# Designing a minibinder against a PqqD family peptide chaperone

The chemical problem at this site was to cover hydrophobic side chains that lie among charged ones. The target, the HPr-rel-A system PqqD family peptide chaperone from Noviherbaspirillum, presented strands carrying L14, V21, Y23 and L32 along with R12 and D29. A loop added D18 and E19, and a helix placed D79 and E80 near G83 and L84.

Target sequence: MKWKLRDGQSLRMLAGQDESVVYNDHSGDTHLLSAIAIAFLQHLRKSPDNLAGICAALANDWEFESDDELQQLVMSLADELDGLGLIEPCLP

Starting binder, 68 residues: MKSKFIHYIYLMIIFYEDEEGIESYEEMRVIARTNDTKRVIKTVAKFFEEFYDVKVIKVEVYEKEYLN

A model of the two together, with the target as the first chain:
Amino acid sequence: MKWKLRDGQSLRMLAGQDESVVYNDHSGDTHLLSAIAIAFLQHLRKSPDNLAGICAALANDWEFESDDELQQLVMSLADELDGLGLIEPCLP
Amino acid sequence: MKSKFIHYIYLMIIFYEDEEGIESYEEMRVIARTNDTKRVIKTVAKFFEEFYDVKVIKVEVYEKEYLN
């Protein structure tokens, strides 16, 4: 399953040292998210991808103690960002 | 669609002063995983000043809600 940024919205992202901000101009919501959540969103802004591809991209810039830790984090981020209405599955 | 994470919704008013010294305000709906209101206020104020090139005078949170 590939993920993408939800259609019909424009996200403005400002990366901070500890916390980052995403403004959704469609909903008017301002989200305070972790830096890695922003990296997740920025990766999808470039191109839709499945969770394995997202893991690979994040592994380039982020240090994790194990592959299991990274996979669990990316799965958790996808669930969170989908629940916030920021990402959606690509349809076949 | 429900996330297993608890999110807090902060309804707040940002009072600010533009470069001409004119005072104004903006209402914002802010969503965060942290319950630390002071930390949210600090982060939002910093973002607001940087994004709009204004000086924040104060931030008032008038409602805090929970998802689930």

All structures and binding effects described here were computed with a model, and none was measured. Each trial applied one or more mutations to the template, meaning the best design up to that point.

1. The first trial changed S to L at position 3, in a binder loop, and T to A at position 43 and K to R at position 46, in its helix. S3 had grazed target D79, E80 and G83, T43 had hydrogen-bonded to target E19 and touched L32, and K46 had no lasting partner. Together the changes increased predicted affinity, and this became the template. L3 lay against target G83 and L84, A43 against E19 and L32, and R46 just reached L14. Binder K4 gained a salt bridge to target D79, while binder F5 lost its contacts. Better nonpolar packing was a plausible cause, though no mutation was isolated.

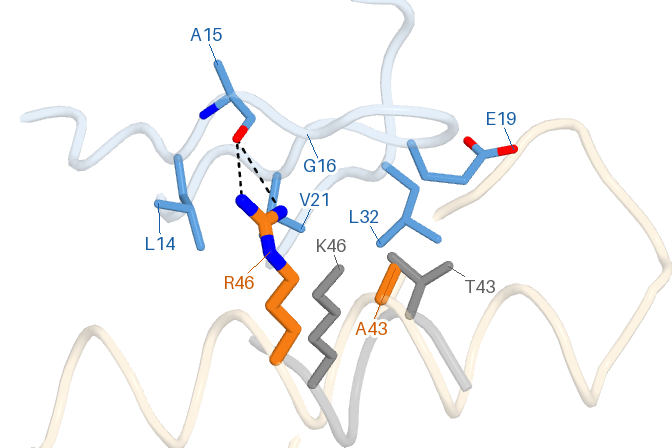
Binder T43A and K46R near target L14, E19, V21 and L32, with old side chains gray, new ones orange and target residues blue. These views use one predicted model apiece and draw its polar contacts as dashes; the text follows the consensus of the predictions, so the two can differ.

2. Next came L to F at position 3 and F to D at position 51, in the binder helix. L3 had rested on target G83 and L84, and F51 on target R12. The prediction was essentially no change from the template, which was kept. F3 covered the same residues and D51 formed a salt bridge with target R12, but binder K4 lost target D79 and binder H7 lost target L84. Either both mutations were tolerated or their effects cancelled.

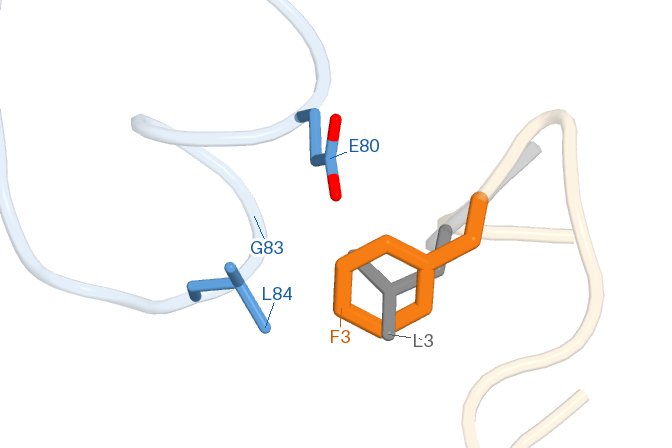
Binder L3F beside target E80, G83 and L84.

3. R to N at position 39, in the binder helix, was paired with F to W at position 51. R39 had formed a salt bridge with target E19, and F51 had leaned on target R12. Introducing both gave no real shift in predicted binding, and neither was kept. N39 made no lasting contact, whereas W51 spread across target R12, M13 and L14. The larger ring may have offset the lost ion pair, or neither mattered much.

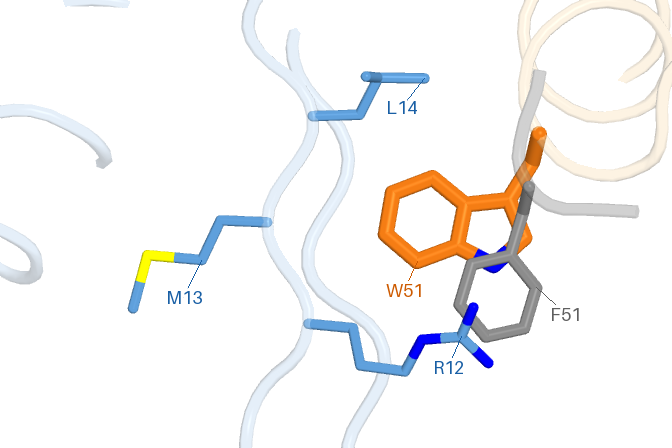
Binder F51W beside target R12, M13 and L14.

4. R to M at position 39 was tried alone, replacing the partner of target E19 with an uncharged chain. The change did not appreciably alter predicted affinity, and the template stayed. M39 only brushed E19, so the salt bridge seemed dispensable, perhaps because the cost of desolvating two charges offset their attraction.

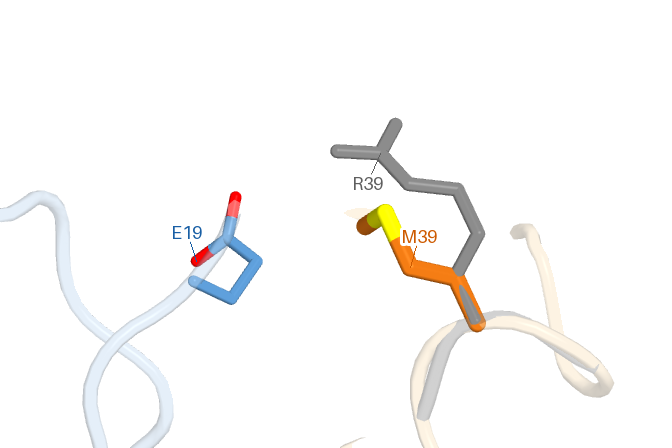
Binder R39M beside target E19.

5. This trial combined L to E at position 3 with R to L at position 29, in the binder's second strand. L3 had covered target G83 and L84, while R29 had made a salt bridge to target D29 and a backbone hydrogen bond to T30. The prediction was a large regression from the template, and the pair was dropped. L29 kept only the backbone bond, E3 made no lasting contact, and binder K4 lost target D79. Removing a positive charge and adding a negative one probably suited this acidic surface poorly.

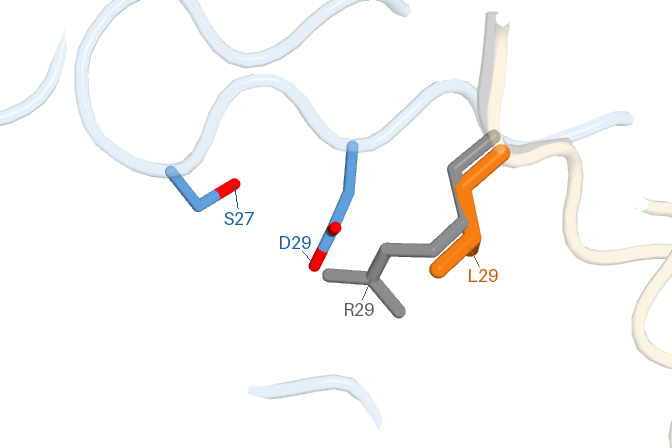
Binder R29L near target S27 and D29.

6. R to L at position 29 returned, with I to V at position 31 and R to Y at position 46. R29 had paired with target D29, and R46 had grazed target L14. I31 had lain over target D29 and H31, its backbone bonded to T30 and L32. Introducing the three brought a steep decline in predicted binding, and they were discarded. The binder could not be placed reliably, so there were no new contacts to explain the result.

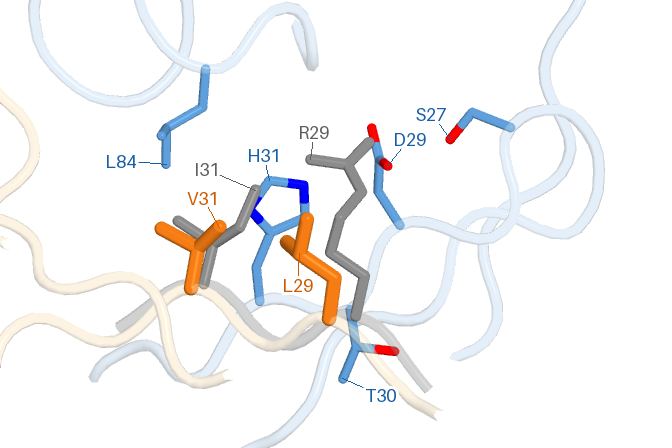
Binder I31V and R29L near target S27, D29, T30, H31 and L84.

7. The mutations were R to D at position 29, V to A at position 30 and F to L at position 51. The old residues had engaged target D29 and T30, T30 alone, and R12, respectively. The changes sharply decreased predicted affinity and were not kept. A30 and L51 retained their partners, but the new aspartate lost the salt bridge and backbone bond, and binder I31 came off target D29 and H31. Repulsion between the two aspartates probably loosened the strand pairing, and new contacts from binder R39 and K42 to target D18 did not rescue it.

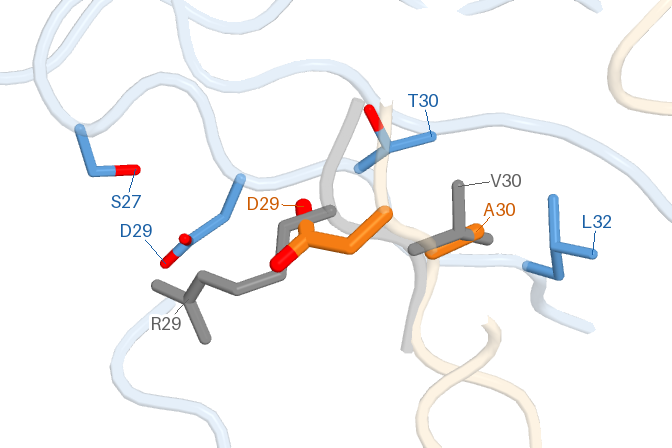
Binder R29D and V30A near target S27, D29, T30 and L32.

8. A to V at position 32 came with R to N at position 46 and E to T at position 50. A32, on the second strand, had sat against target L32, while in the helix R46 had grazed target L14 and E50 had rested on it. The prediction was a large step back from the template, which stayed. V32 and T50 kept those partners and N46 had none. Target L32 gained binder V30 but lost binder A43. A branched valine may have crowded that leucine, though the three effects could not be separated.

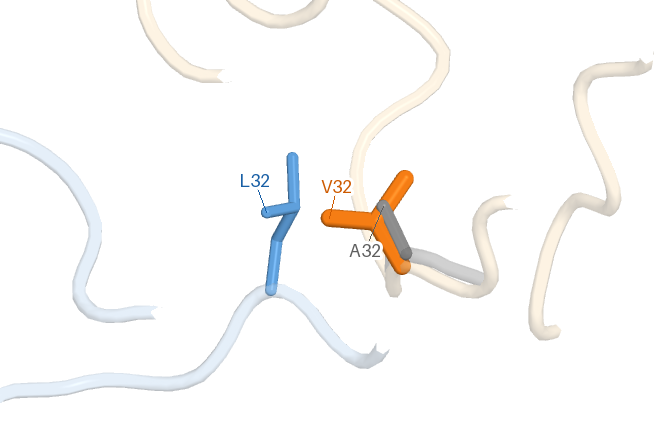
Binder A32V beside target L32.

9. R to E at position 29 was tried alone, reversing the charge of the residue that bridged to target D29 and shared a backbone bond with T30. Introducing it produced a large decline in predicted binding, and it was rejected. E29 merely brushed target T30, with both interactions gone, and binder I31 lost its packing against target D29. Here the loss could be assigned to position 29, most likely because attraction had become repulsion beside the paired strands.

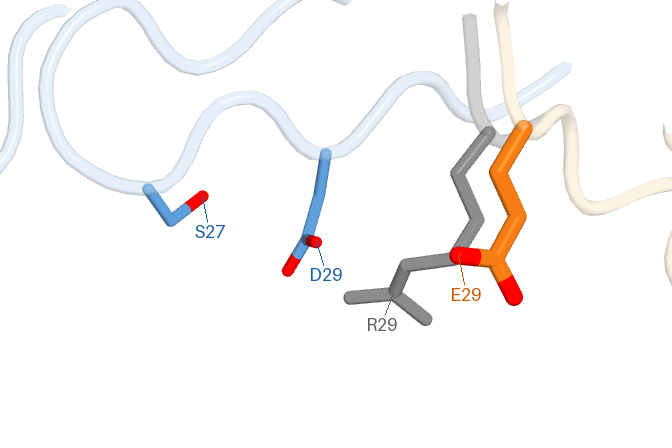
Binder R29E near target S27 and D29.

10. E to V at position 50 replaced a helix glutamate that had rested on target L14. The change increased predicted affinity and entered the template. V50 touched the same leucine and binder F51 gained target M13, although the bridge from binder K4 to target D79 lapsed. The likely reason was a better chemical match, since valine can cover a leucine without drawing a carboxylate away from water.

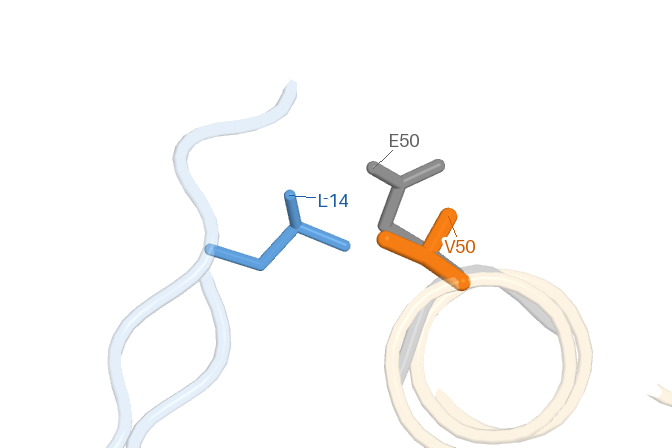
Binder E50V beside target L14.

11. M to I at position 1 was combined with R to F at position 29. In this template M1 had touched target G83, and R29 had still bridged to target D29. The prediction was a large regression, so the template stood. I1 kept the G83 contact and F29 kept the backbone bond to target T30. The missing salt bridge was therefore the likeliest cause, suggesting that bulk could not stand in for charge.

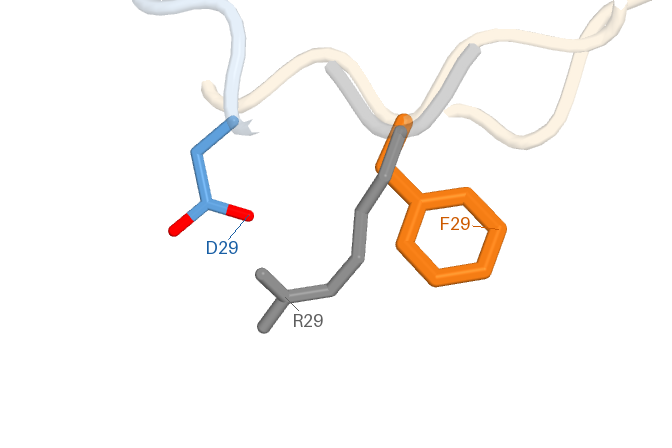
Binder R29F beside target D29.

12. Two binder helix residues changed, V to M at position 40 and F to L at position 47. V40 had touched target L32, and F47 had spanned target R12, L14, V21 and Y23. Introducing the pair gave a steep fall in predicted binding, and neither was retained. M40 still met L32. L47 touched target L14, E19 and V21 but no longer R12 or Y23, and binder F51 lost target M13. Leucine probably filled this patch less well than a flat ring, although crowding by methionine was also possible.

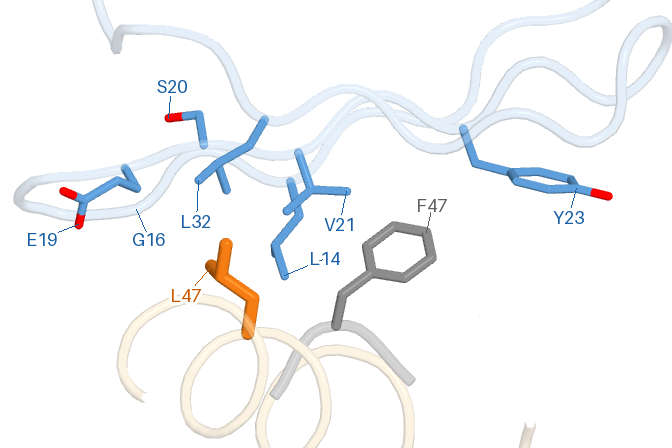
Binder F47L among target L14, E19, V21, Y23 and L32.

13. M to N at position 1 accompanied F to I at position 51. M1 had lain against target G83, and F51 against target R12, M13 and L14. These changes increased predicted affinity, and both were carried forward. Yet N1 had no lasting partner and I51 only skimmed target R12. The contacts did not explain the gain, but they suggested that neither old side chain was essential.

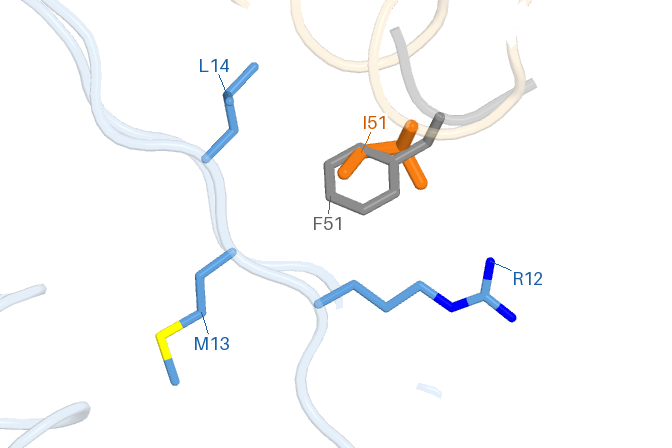
Binder F51I near target R12, M13 and L14.

14. I to T at position 13, in the binder's first strand, was paired with A to T at position 45, in its helix. Neither old residue had consistently touched the target. The prediction was about level with the template, which was retained. The threonines also made no lasting contact, so the added polarity seemed to be tolerated away from the interface.

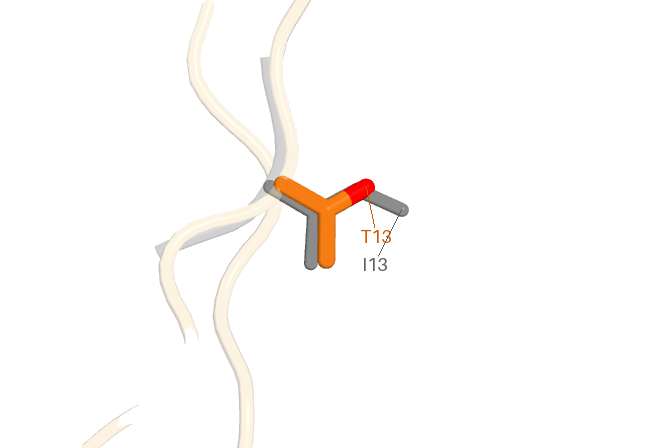
Binder I13T, with no target residue close enough to be drawn.

15. Y to F at position 10 removed a hydroxyl from a first-strand residue that had no regular partner on the target. Introducing it gave no appreciable shift in predicted binding, and tyrosine stayed. F10 likewise remained out of contact, so the hydroxyl presumably contributed little to recognition.

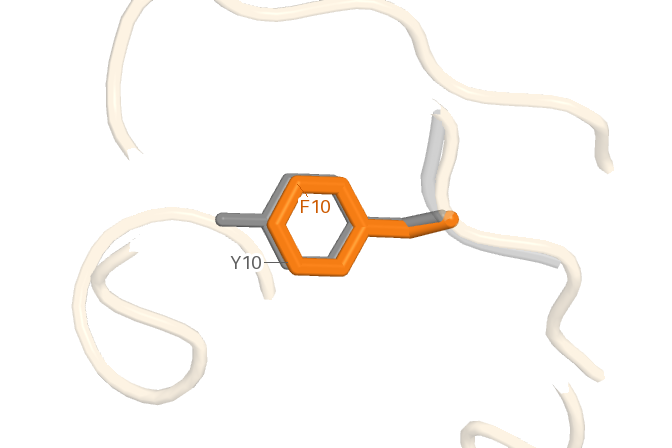
Binder Y10F, with no target residue near enough to show.

16. K to E at position 38, in the binder helix, came with E to S at position 65 and Y to R at position 66, in the third strand. None of the old residues had held a contact with the target. The changes increased predicted affinity, and all three joined the template. The new residues were also out of contact, although binder L3 now reached target E80. An indirect effect on the fold or charge distribution was conceivable, but the contacts offered no clear explanation.

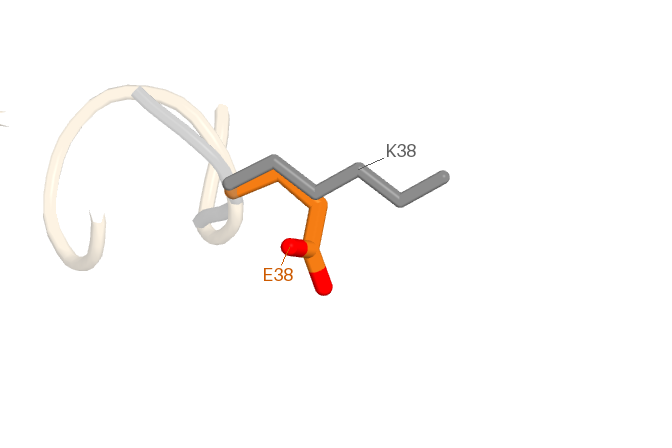
Binder K38E, with no target residue within drawing distance.

17. This trial made L to S at position 3, S to D at position 24 and F to W at position 47. L3 had covered target E80, G83 and L84, S24 on the second strand had no partner, and F47 had spanned target R12, L14, V21 and Y23. The prediction was a large regression from the template, and the set was discarded. S3 only grazed target D79, D24 made no contact, and W47 lost target R12 while keeping the other three. Lost packing at position 3 was a plausible cause, possibly compounded by the bulkier ring.

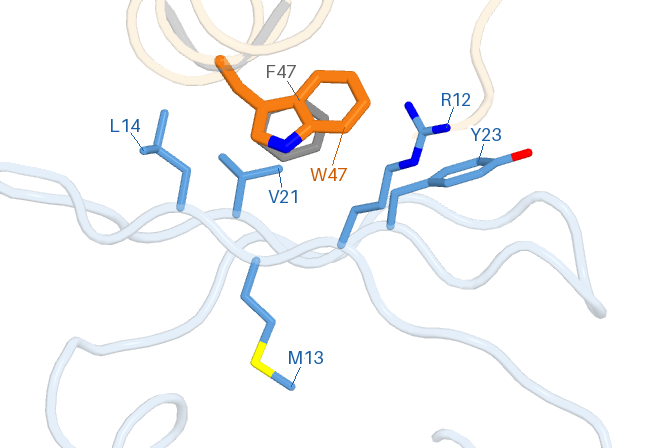
Binder F47W among target R12, M13, L14, V21 and Y23.

18. I to S at position 31 was combined with R to V at position 39 and V to S at position 44. I31 had lain over target D29 and H31, R39 had bridged to target E19, and V44 in the helix had grazed target L32. Introducing them caused a large decline in predicted binding, and none was kept. S31 preserved the backbone bonds and hydrogen-bonded to target H31, but lost the packing. V39 and S44 only brushed their partners, and binder L3 came off the target helix as binder F5 moved onto it. Since other replacements of R39 had been tolerated, the loss of hydrophobic bulk at 31 or 44 seemed the likelier cause.

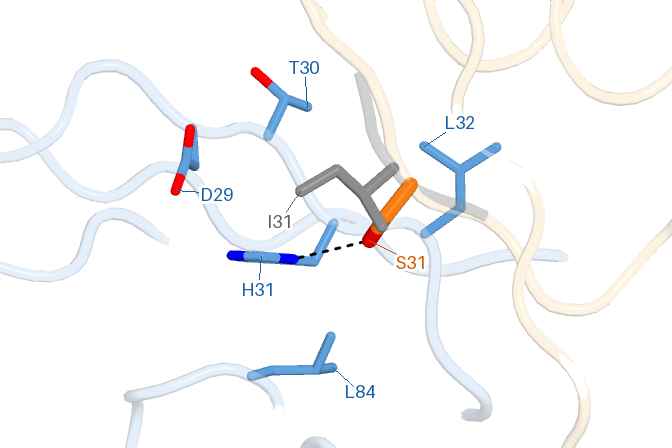
Binder I31S near target D29, T30, H31, L32 and L84.

The best design overall came from trial 16. It carried M1N, S3L, K38E, T43A, K46R, E50V, F51I, E65S and Y66R, and was predicted to bind far better than the starting design, with a confidently modelled interface.

Final sequence: NKLKFIHYIYLMIIFYEDEEGIESYEEMRVIARTNDTERVIKAVARFFEVIYDVKVIKVEVYEKSRLN

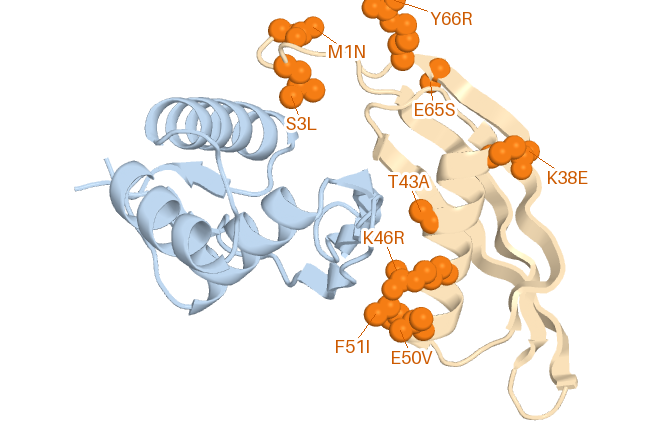
The whole final complex, with the target pale blue, the binder pale orange and side chains that differ from the start as orange spheres.

The predictions favored a binder whose second strand paired with the backbone of target T30 and L32, with arginine at position 29 facing target D29. Every design lacking that arginine fared far worse, although only glutamate was tested alone. Around the strand they favored nonpolar cover: binder I31 over target D29 and H31, compact A32, V40 and A43 around target L32, and F47 across target R12, L14, V21 and Y23. Valine at position 50 against target L14 was the only gain traced to a single mutation. Position 3 appeared to need a sizeable hydrophobic residue, leucine or phenylalanine, against target G83 and L84. Binder H7 and R33 engaged target E80 but were never varied, whereas positions 39 and 51 accepted quite different side chains.

The predictions argued most directly against an acid at position 29. On the weaker evidence of combined mutations, they also disfavored hydrophobic residues there, polar residues at 3, 31 or 44, larger ones at 32 or 40, and leucine or tryptophan in place of F47.